The target was a lysozyme inhibitor from Pseudomonas, possibly a single domain of the full protein. The site was a helical stretch together with neighboring strands and loops, and the binder was a nanobody.

Target sequence: MKLTPSLLLGTLFTCCALQATAADQYLPDLVQKAPYKAAYAKMLVLPEWISQAKGTATPLRKVKLGDDTVLVGNVCKPHDCKDNQLVVVFNAKGTQSWGLLATREDSDGAFEKHYLGSPSEAVRALLETTFERDNPDD

Starting nanobody: QVQLQESGGGLVQAGGSLRLSCKASGITIGINMMTWYRQAPGKERELVALITSRGRIRTVDSVKGRFTISRDNVQNTVYLEMNNLKPEDTAVYYCNANDLWKFEQYWGQGTQVTVSS

Modelled complex:
């Protein structure tokens, strides 16, 4: 009968559920597809003291850097400030931001430092110098 | 009161070397971030190299391995040693100081470097 009803064709097109198959052997391909896309995005959420700057901070500062004026700020992890710090720079318009995340396992160790937002050498130096001013023993 | 005076610029053939000096007065270079910038005609001023108060050095990729920043805290002078110069290095070179305690920046007047092909 032909009639393969729409249901049977729908069953055949339910093979589209195979688009998240083992043939997708690479992470870049997988994370473009449900349900992996949402789970992957959720995993990328940083702790709130980083992602929302929810922590202890000092007042923002305007700093001239070459021909630019930038805004410099900081935040650290509540109750663990010595070992978990974030320095942030914004361009004058606030449309671009860069950071230096500095963490260590204990106060006797060296900081692990990570630049955020692909800062230029000038901004990297400003981030580092700001960190060093706040951490004179390191 | 704060003055940064550059010297050592000039005309040099490609492949040659120059040493720029920045003599400071009114500030102590050893507690400032000291930076060399350059500006070619028709272009924005760009960072070349810097040295922080702790002596950390950063150099842009276009001059890395060819230019070296250093300082002499006794003479209160910052240097830029420029080797293997290329025509694209032709620019006015400026000394810059960032006083992090006062949140202030100071500029020198610049010294011309011209690299002939």
């Amino acid at each position: 009968m032909k009639l393969t009803p729409s249901l049977l064709l729908g069953t055949l097109f339910t093979c589209c559920a195979l688009q998240a198959t083992a043939a997708d052997q690479y992470l870049p391909d997988l994370v473009q597809k449900a349900p992996y896309k949402a789970a992957y995005a959720k995993m990328l959420v940083l702790p709130e003291w980083i992602s929302q700057a929810k922590g202890t901070a000092t007042p923002l500062r305007k700093v001239k850097l070459g021909d630019d004026t930038v805004l410099v700020g900081n935040v650290c992890k509540p109750h663990d400030c010595k070992d978990n710090q974030l320095v942030v720079v914004f361009n004058a318009k606030g449309t671009q931001s860069w950071g230096l995340l500095a963490t260590r396992e204990d106060s006797d160790g060296a900081f692990e430092k990570h630049y955020l937002g692909s800062p230029s050498e000038a901004v990297r130096a400003l981030l580092e110098t700001t960190f060093e001013r706040d951490n004179p023993d390191d | 009161q704060v003055q940064l005076q550059e010297s050592g610029g000039g005309l040099v053939q490609a492949g040659g070397s120059l040493r720029l000096s920045c003599k400071a007065s009114g500030i102590t270079i050893g507690i400032n971030m000291m930076t060399w910038y350059r500006q070619a005609p028709g272009k924005e001023r760009e960072l070349v190299a810097l040295i922080t108060s702790r002596g950390r050095i950063r150099t842009v990729d276009s001059v890395k391995g060819r230019f070296t920043i250093s300082r002499d805290n006794v003479q209160n002078t910052v240097y830029l040693e420029m080797n293997n110069l290329k025509p694209e290095d032709t620019a006015v070179y400026y000394c810059n100081a960032n006083d992090l305690w006062k949140f202030e920046q100071y500029w020198g007047q610049g010294t011309q470097v011209t690299v002939s092909s």

All structures were computed, and each change in binding reflects how a structure prediction model scored the interface, not a measurement. Residues are numbered sequentially along each chain, without an antibody numbering scheme.

The first round put asparagine in place of the binder's Arg58, in CDR2, and valine in place of Gln105, in CDR3. Predicted affinity decreased. Arg58 had formed salt bridges with the target's Glu121 and Glu128 and a hydrogen bond to Tyr115, while Gln105 had hydrogen-bonded to the backbone of the target's Gly66. The variant could not be placed reliably, and neither swap could be blamed alone.

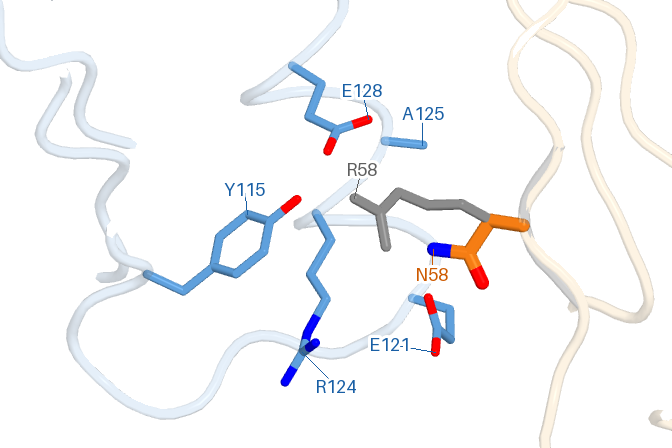
Asparagine in place of Arg58, overlaid on the earlier pose near target Tyr115, Glu121 and Glu128, with the old side chain gray, the new one orange and the target blue. Throughout, dashed lines are the polar contacts of just the one model drawn; the text counts only contacts that most of the models share.

Lysine in place of Met33, in CDR1, was predicted to be deleterious. Methionine had rested on the target's Ala125, and with lysine no dependable pose emerged. A charge was probably ill suited to this nonpolar patch.

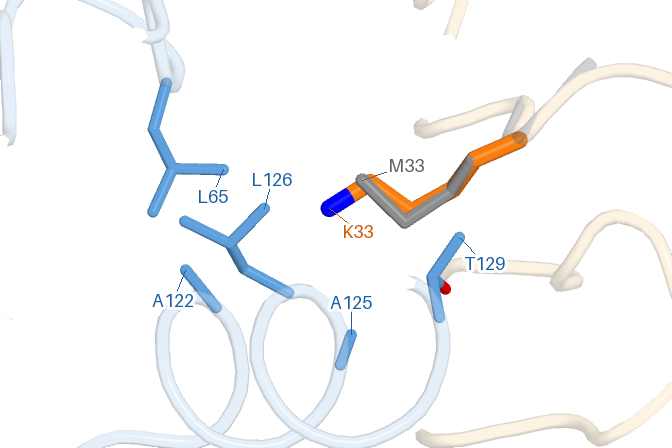
Lysine in place of Met33, overlaid on the earlier pose near target Ala125 and Leu126.

The next round put phenylalanine in place of Trp101 and aspartate in place of Phe103, both in CDR3. The pair was superior by the score and became the best design so far. Tryptophan had only grazed the target's Arg133, whereas phenylalanine packed against it. Aspartate traded packing on the target's Arg61 and Arg133 for a salt bridge with Arg61. The binder's Leu100 also gained contacts with Arg61 and Leu126, so the loop may have seated better as a whole.

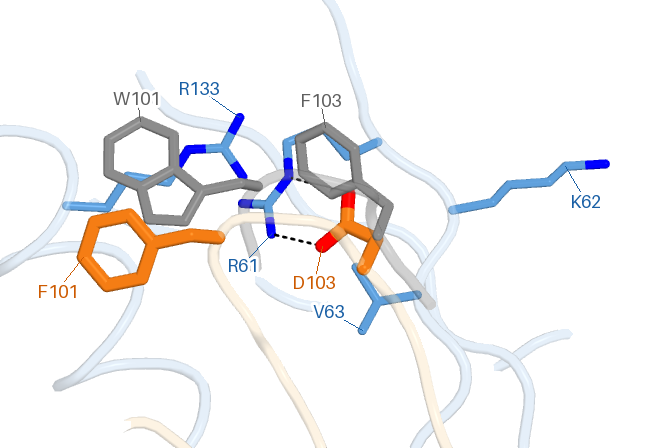
Phenylalanine in place of Trp101 and aspartate in place of Phe103, near target Arg61 and Arg133.

With tryptophan in place of Asn98, in CDR3, predicted affinity decreased sharply. Asparagine had hydrogen-bonded to the backbone of the target's Lys64. The variant had no convincing pose, suggesting too little room for a large ring.

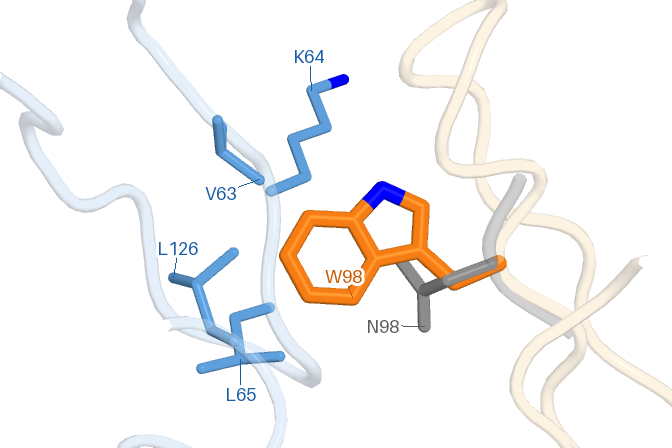
Tryptophan in place of Asn98, overlaid on the earlier pose near target Lys64 and Leu65.

Glycine in place of Arg54, in CDR2, was inferior by the score. Arginine had lain against the target's Glu132 and hydrogen-bonded to the backbone of Asp138. Glycine, having no side chain, kept no lasting contact.

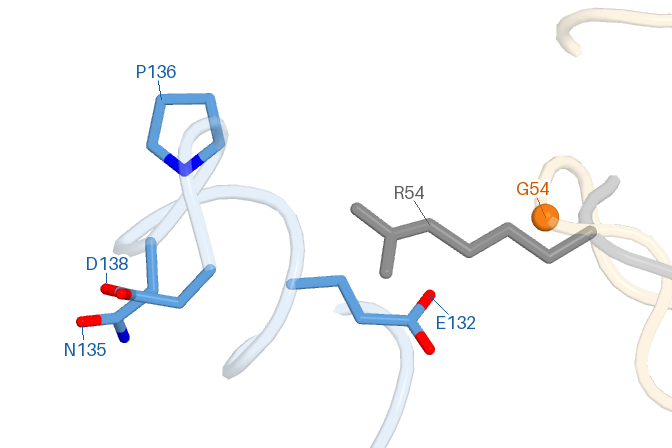
Glycine in place of Arg54, near target Glu132 and Asp138.

Tryptophan in place of Asp103 was predicted to be neutral, and aspartate stayed. The salt bridge to the target's Arg61 gave way to packing on Arg61, Val63 and Arg133, and the binder's Leu100 lost its backbone hydrogen bond to Arg61. Aromatic packing apparently made up for the lost polar contacts.

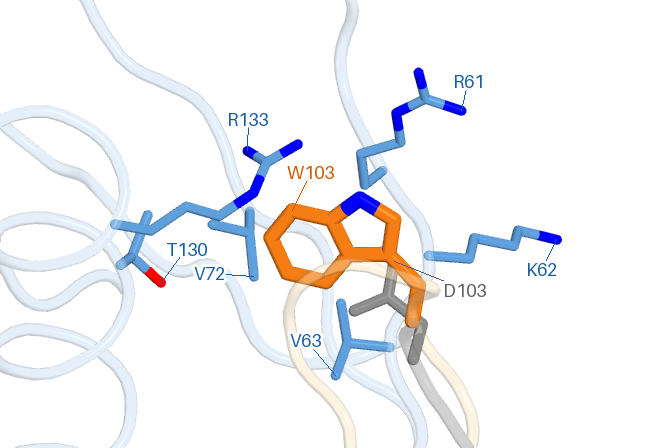
Tryptophan in place of Asp103, near target Arg61, Val63 and Arg133.

Serine in place of Leu100, in CDR3, was predicted to be strongly deleterious. Leucine had packed against the target's Leu126 and Thr129, while its backbone hydrogen-bonded to Arg61 and Arg133. Serine yielded no reliable pose, probably because a small polar side chain could not replace that packing.

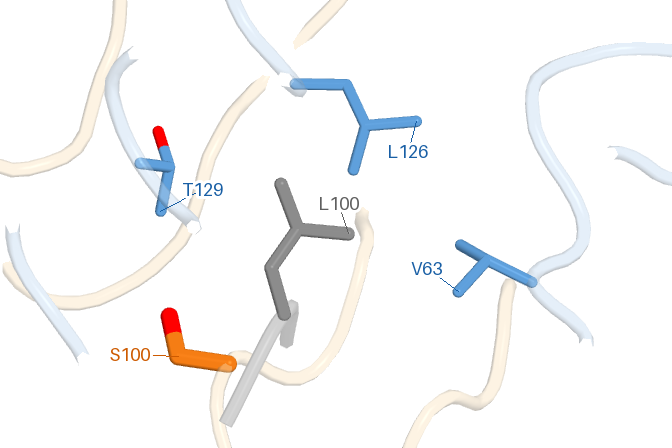
Serine in place of Leu100, overlaid on the earlier pose near target Val63, Leu126 and Thr129.

Threonine in place of Leu100 was far inferior by the score. Its pose was also uncertain. One more methyl group than serine evidently did not supply enough nonpolar surface.

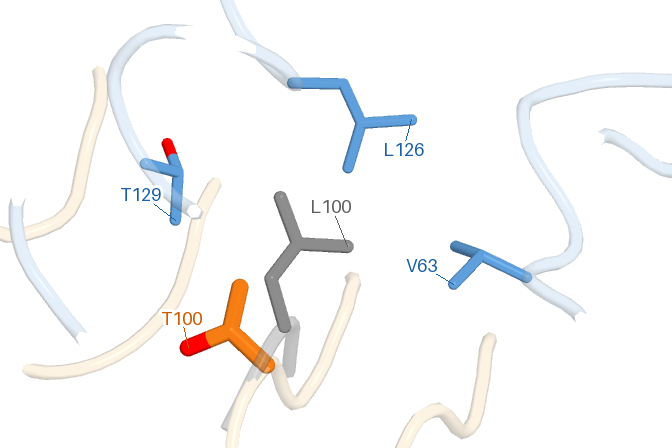
Threonine in place of Leu100, near target Val63, Leu126 and Thr129.

With isoleucine in place of Leu100, predicted affinity increased, and the swap was kept. Isoleucine lost the backbone hydrogen bond to the target's Arg133 but retained the other contacts and added packing on Val63. Since threonine branches at the same carbon, branching alone could not explain the gain. The site seemed to need a sizable hydrophobic side chain, with isoleucine the better shape.

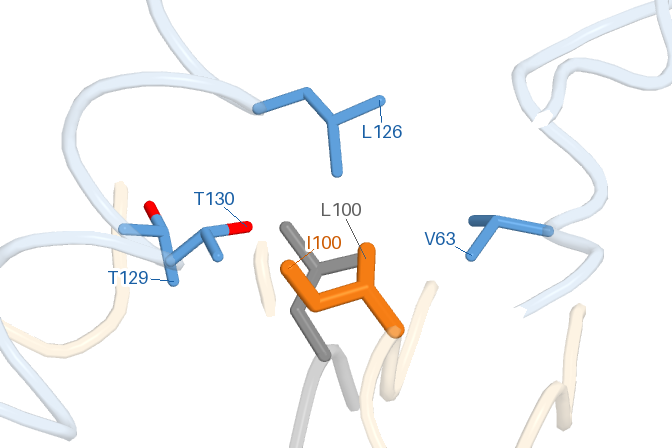
Isoleucine in place of Leu100, near target Val63, Leu126, Thr129 and Thr130.

Arginine in place of Asn98 was predicted to be highly deleterious. No trustworthy pose remained in which to replace asparagine's hydrogen bond to the target's Lys64 backbone. Arginine and tryptophan differ in chemistry but are both large, so crowding was the likeliest common cause.

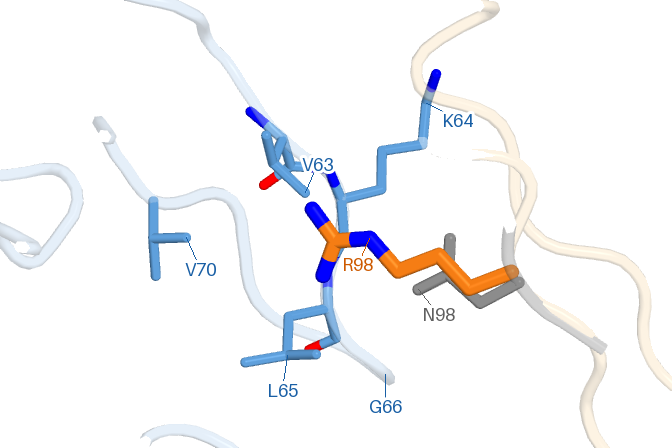
Arginine in place of Asn98, overlaid on the earlier pose near target Val63, Lys64 and Leu65.

Lysine in place of Arg54, together with asparagine in place of Arg58, was inferior by the score. Lysine packed on the target's Glu132 as arginine had. Asparagine hydrogen-bonded to Glu121 but lost the salt bridges and the bond to Tyr115, and the binder's Ile100 slipped off Val63 and Leu126. The contacts pointed toward position 58, although the swaps were not separated.

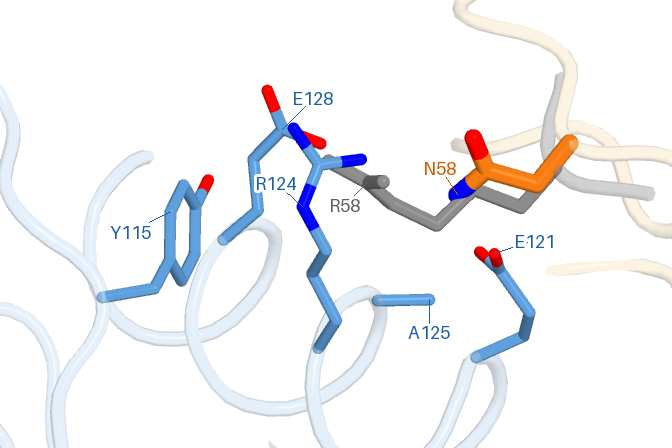
Asparagine in place of Arg58, near target Tyr115, Glu121 and Glu128.

Another round put tyrosine in place of Arg54 and histidine in place of Arg58. Predicted affinity decreased. Tyrosine kept the packing on the target's Glu132 and hydrogen-bonded to the backbone there and at Arg133. Histidine preserved the packing on Glu121, Arg124 and Ala125, but not the salt bridges or the bond to Tyr115. Removing positive charge beside an acidic surface may have outweighed the new contacts.

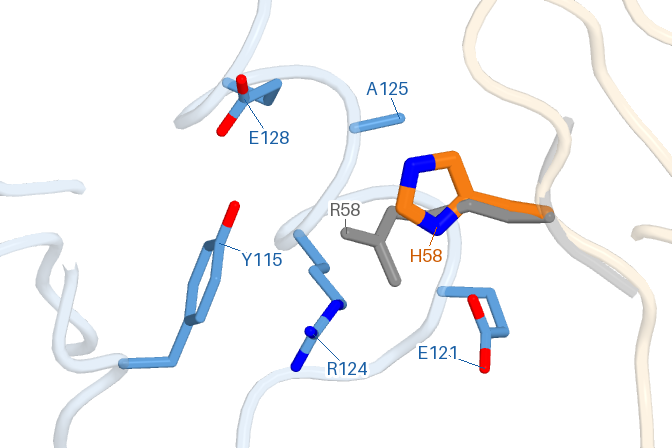
Histidine in place of Arg58, near target Glu121, Arg124 and Ala125.

Tyrosine in place of Asn32, in CDR1, was predicted to be beneficial and joined the best design so far. Neither residue touched the target consistently. Elsewhere, the binder's Arg56 gained a salt bridge with the target's Glu128, and Asp103, which by then paired with the target's Lys64, shifted to simply packing against it. The contacts did not clearly explain the gain, which may have been indirect.

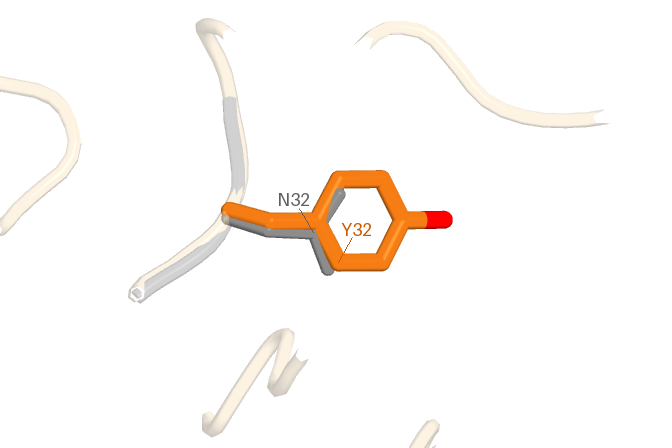
Tyrosine in place of Asn32, with no target residue close enough to be drawn.

Lysine in place of Arg56, in CDR2, left predicted affinity about unchanged, and arginine was retained. Lysine kept the salt bridges with the target's Glu128 and Glu132, though it lost the backbone hydrogen bond to Asp138 and approached the like-charged Lys113. Positive charge seemed to matter more here than the group carrying it.

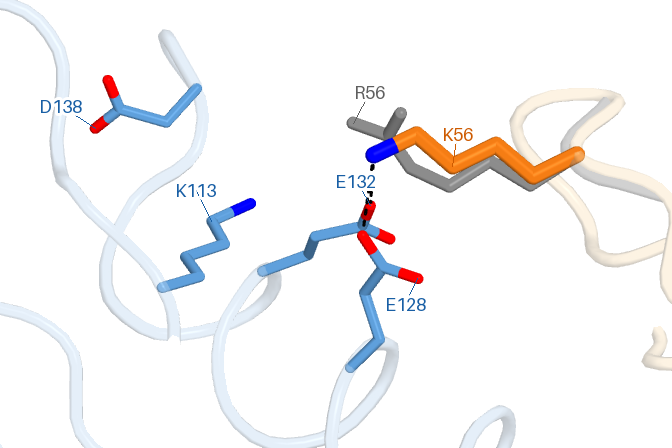
Lysine in place of Arg56, near target Lys113, Glu128 and Glu132.

Tryptophan in place of Leu50, in CDR2, was markedly inferior by the score. Leucine had packed only on the target's Ala125, whereas tryptophan also reached Glu121, Arg124 and Glu128. However, the binder's Arg58 lost its hydrogen bond to Tyr115, and Arg56 lost its packing on Glu132 and its bond to Asp138. The ring probably made its extra contacts by displacing more valuable ones.

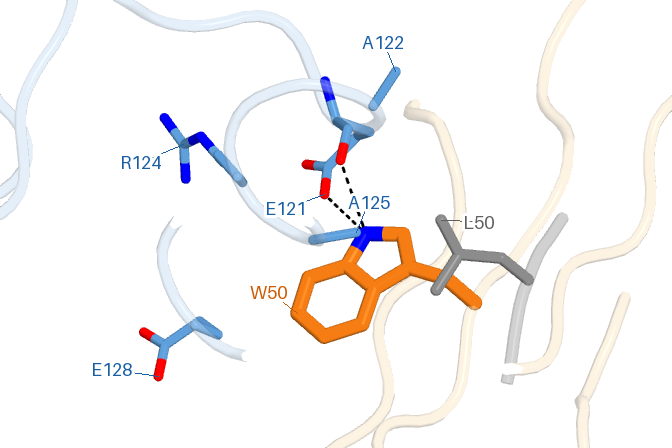
Tryptophan in place of Leu50, near target Glu121, Arg124, Ala125 and Glu128.

With lysine in place of Arg58, predicted affinity decreased. Lysine formed a salt bridge with the target's Glu128, while the binder's Arg56 lost its own. Arginine's bridge to Glu121, hydrogen bond to Tyr115 and packing on Arg124 and Ala125 all disappeared. Charge alone appeared insufficient here, where arginine's broad, flat tip could engage several partners at once.

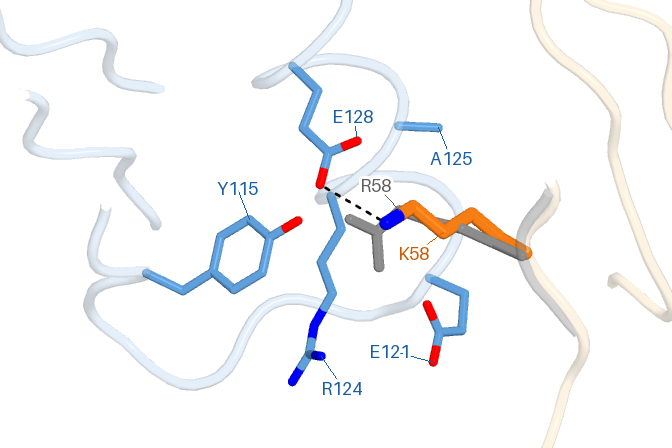
Lysine in place of Arg58, near target Tyr115, Glu121 and Glu128.

Aspartate in place of Thr52 and glutamate in place of Arg54, both in CDR2, were together predicted to be strongly deleterious. Threonine had barely met the target, but aspartate brought a negative charge close to the target's Glu132. Glutamate only brushed Glu132, losing arginine's packing and backbone hydrogen bonds there and at Pro136. Repulsion was a plausible cause, though each swap's share was unknown.

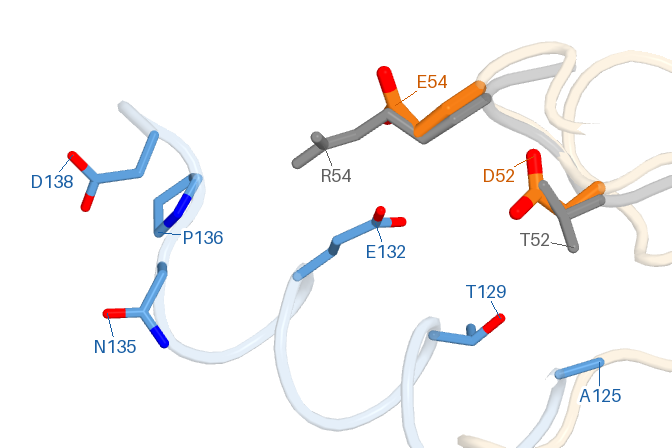
Aspartate in place of Thr52 and glutamate in place of Arg54, near target Glu132, Pro136 and Asp138.

The best design overall carried Tyr32, Ile100, Phe101 and Asp103. It was far superior to the starting nanobody by the score, although confidence in its predicted interface was only moderate.

Final sequence: QVQLQESGGGLVQAGGSLRLSCKASGITIGIYMMTWYRQAPGKERELVALITSRGRIRTVDSVKGRFTISRDNVQNTVYLEMNNLKPEDTAVYYCNANDIFKDEQYWGQGTQVTVSS

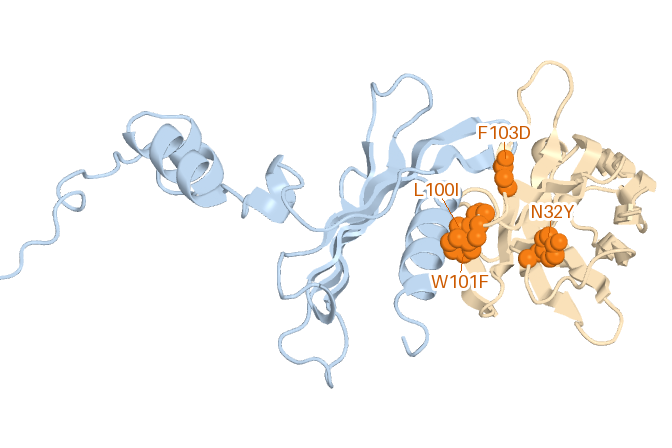
The final complex, with the target pale blue, the binder pale orange and the side chains that differ from the start as orange spheres.

For this target, the predictions favored a hydrophobic contact in CDR3 and positive charge in CDR2. Binder position 100 did best with isoleucine against the target's Val63, Leu126 and Thr129, beside Phe101 on Arg61 and Arg133. Position 98 favored its compact asparagine, bonded to the target's Lys64 backbone, while Met33 and Leu50 covered Ala125. Along the target's acidic Glu121, Glu128 and Glu132, arginine was preferred at binder position 58 and unsurpassed at 54, and either arginine or lysine served at 56. Position 103 accepted aspartate or tryptophan, and tyrosine helped at 32 without steady contact. The predictions disfavored small polar residues at 100, bulk at 98 or 50, lysine at 33, glycine at 54, and a pair of acidic residues at 52 and 54.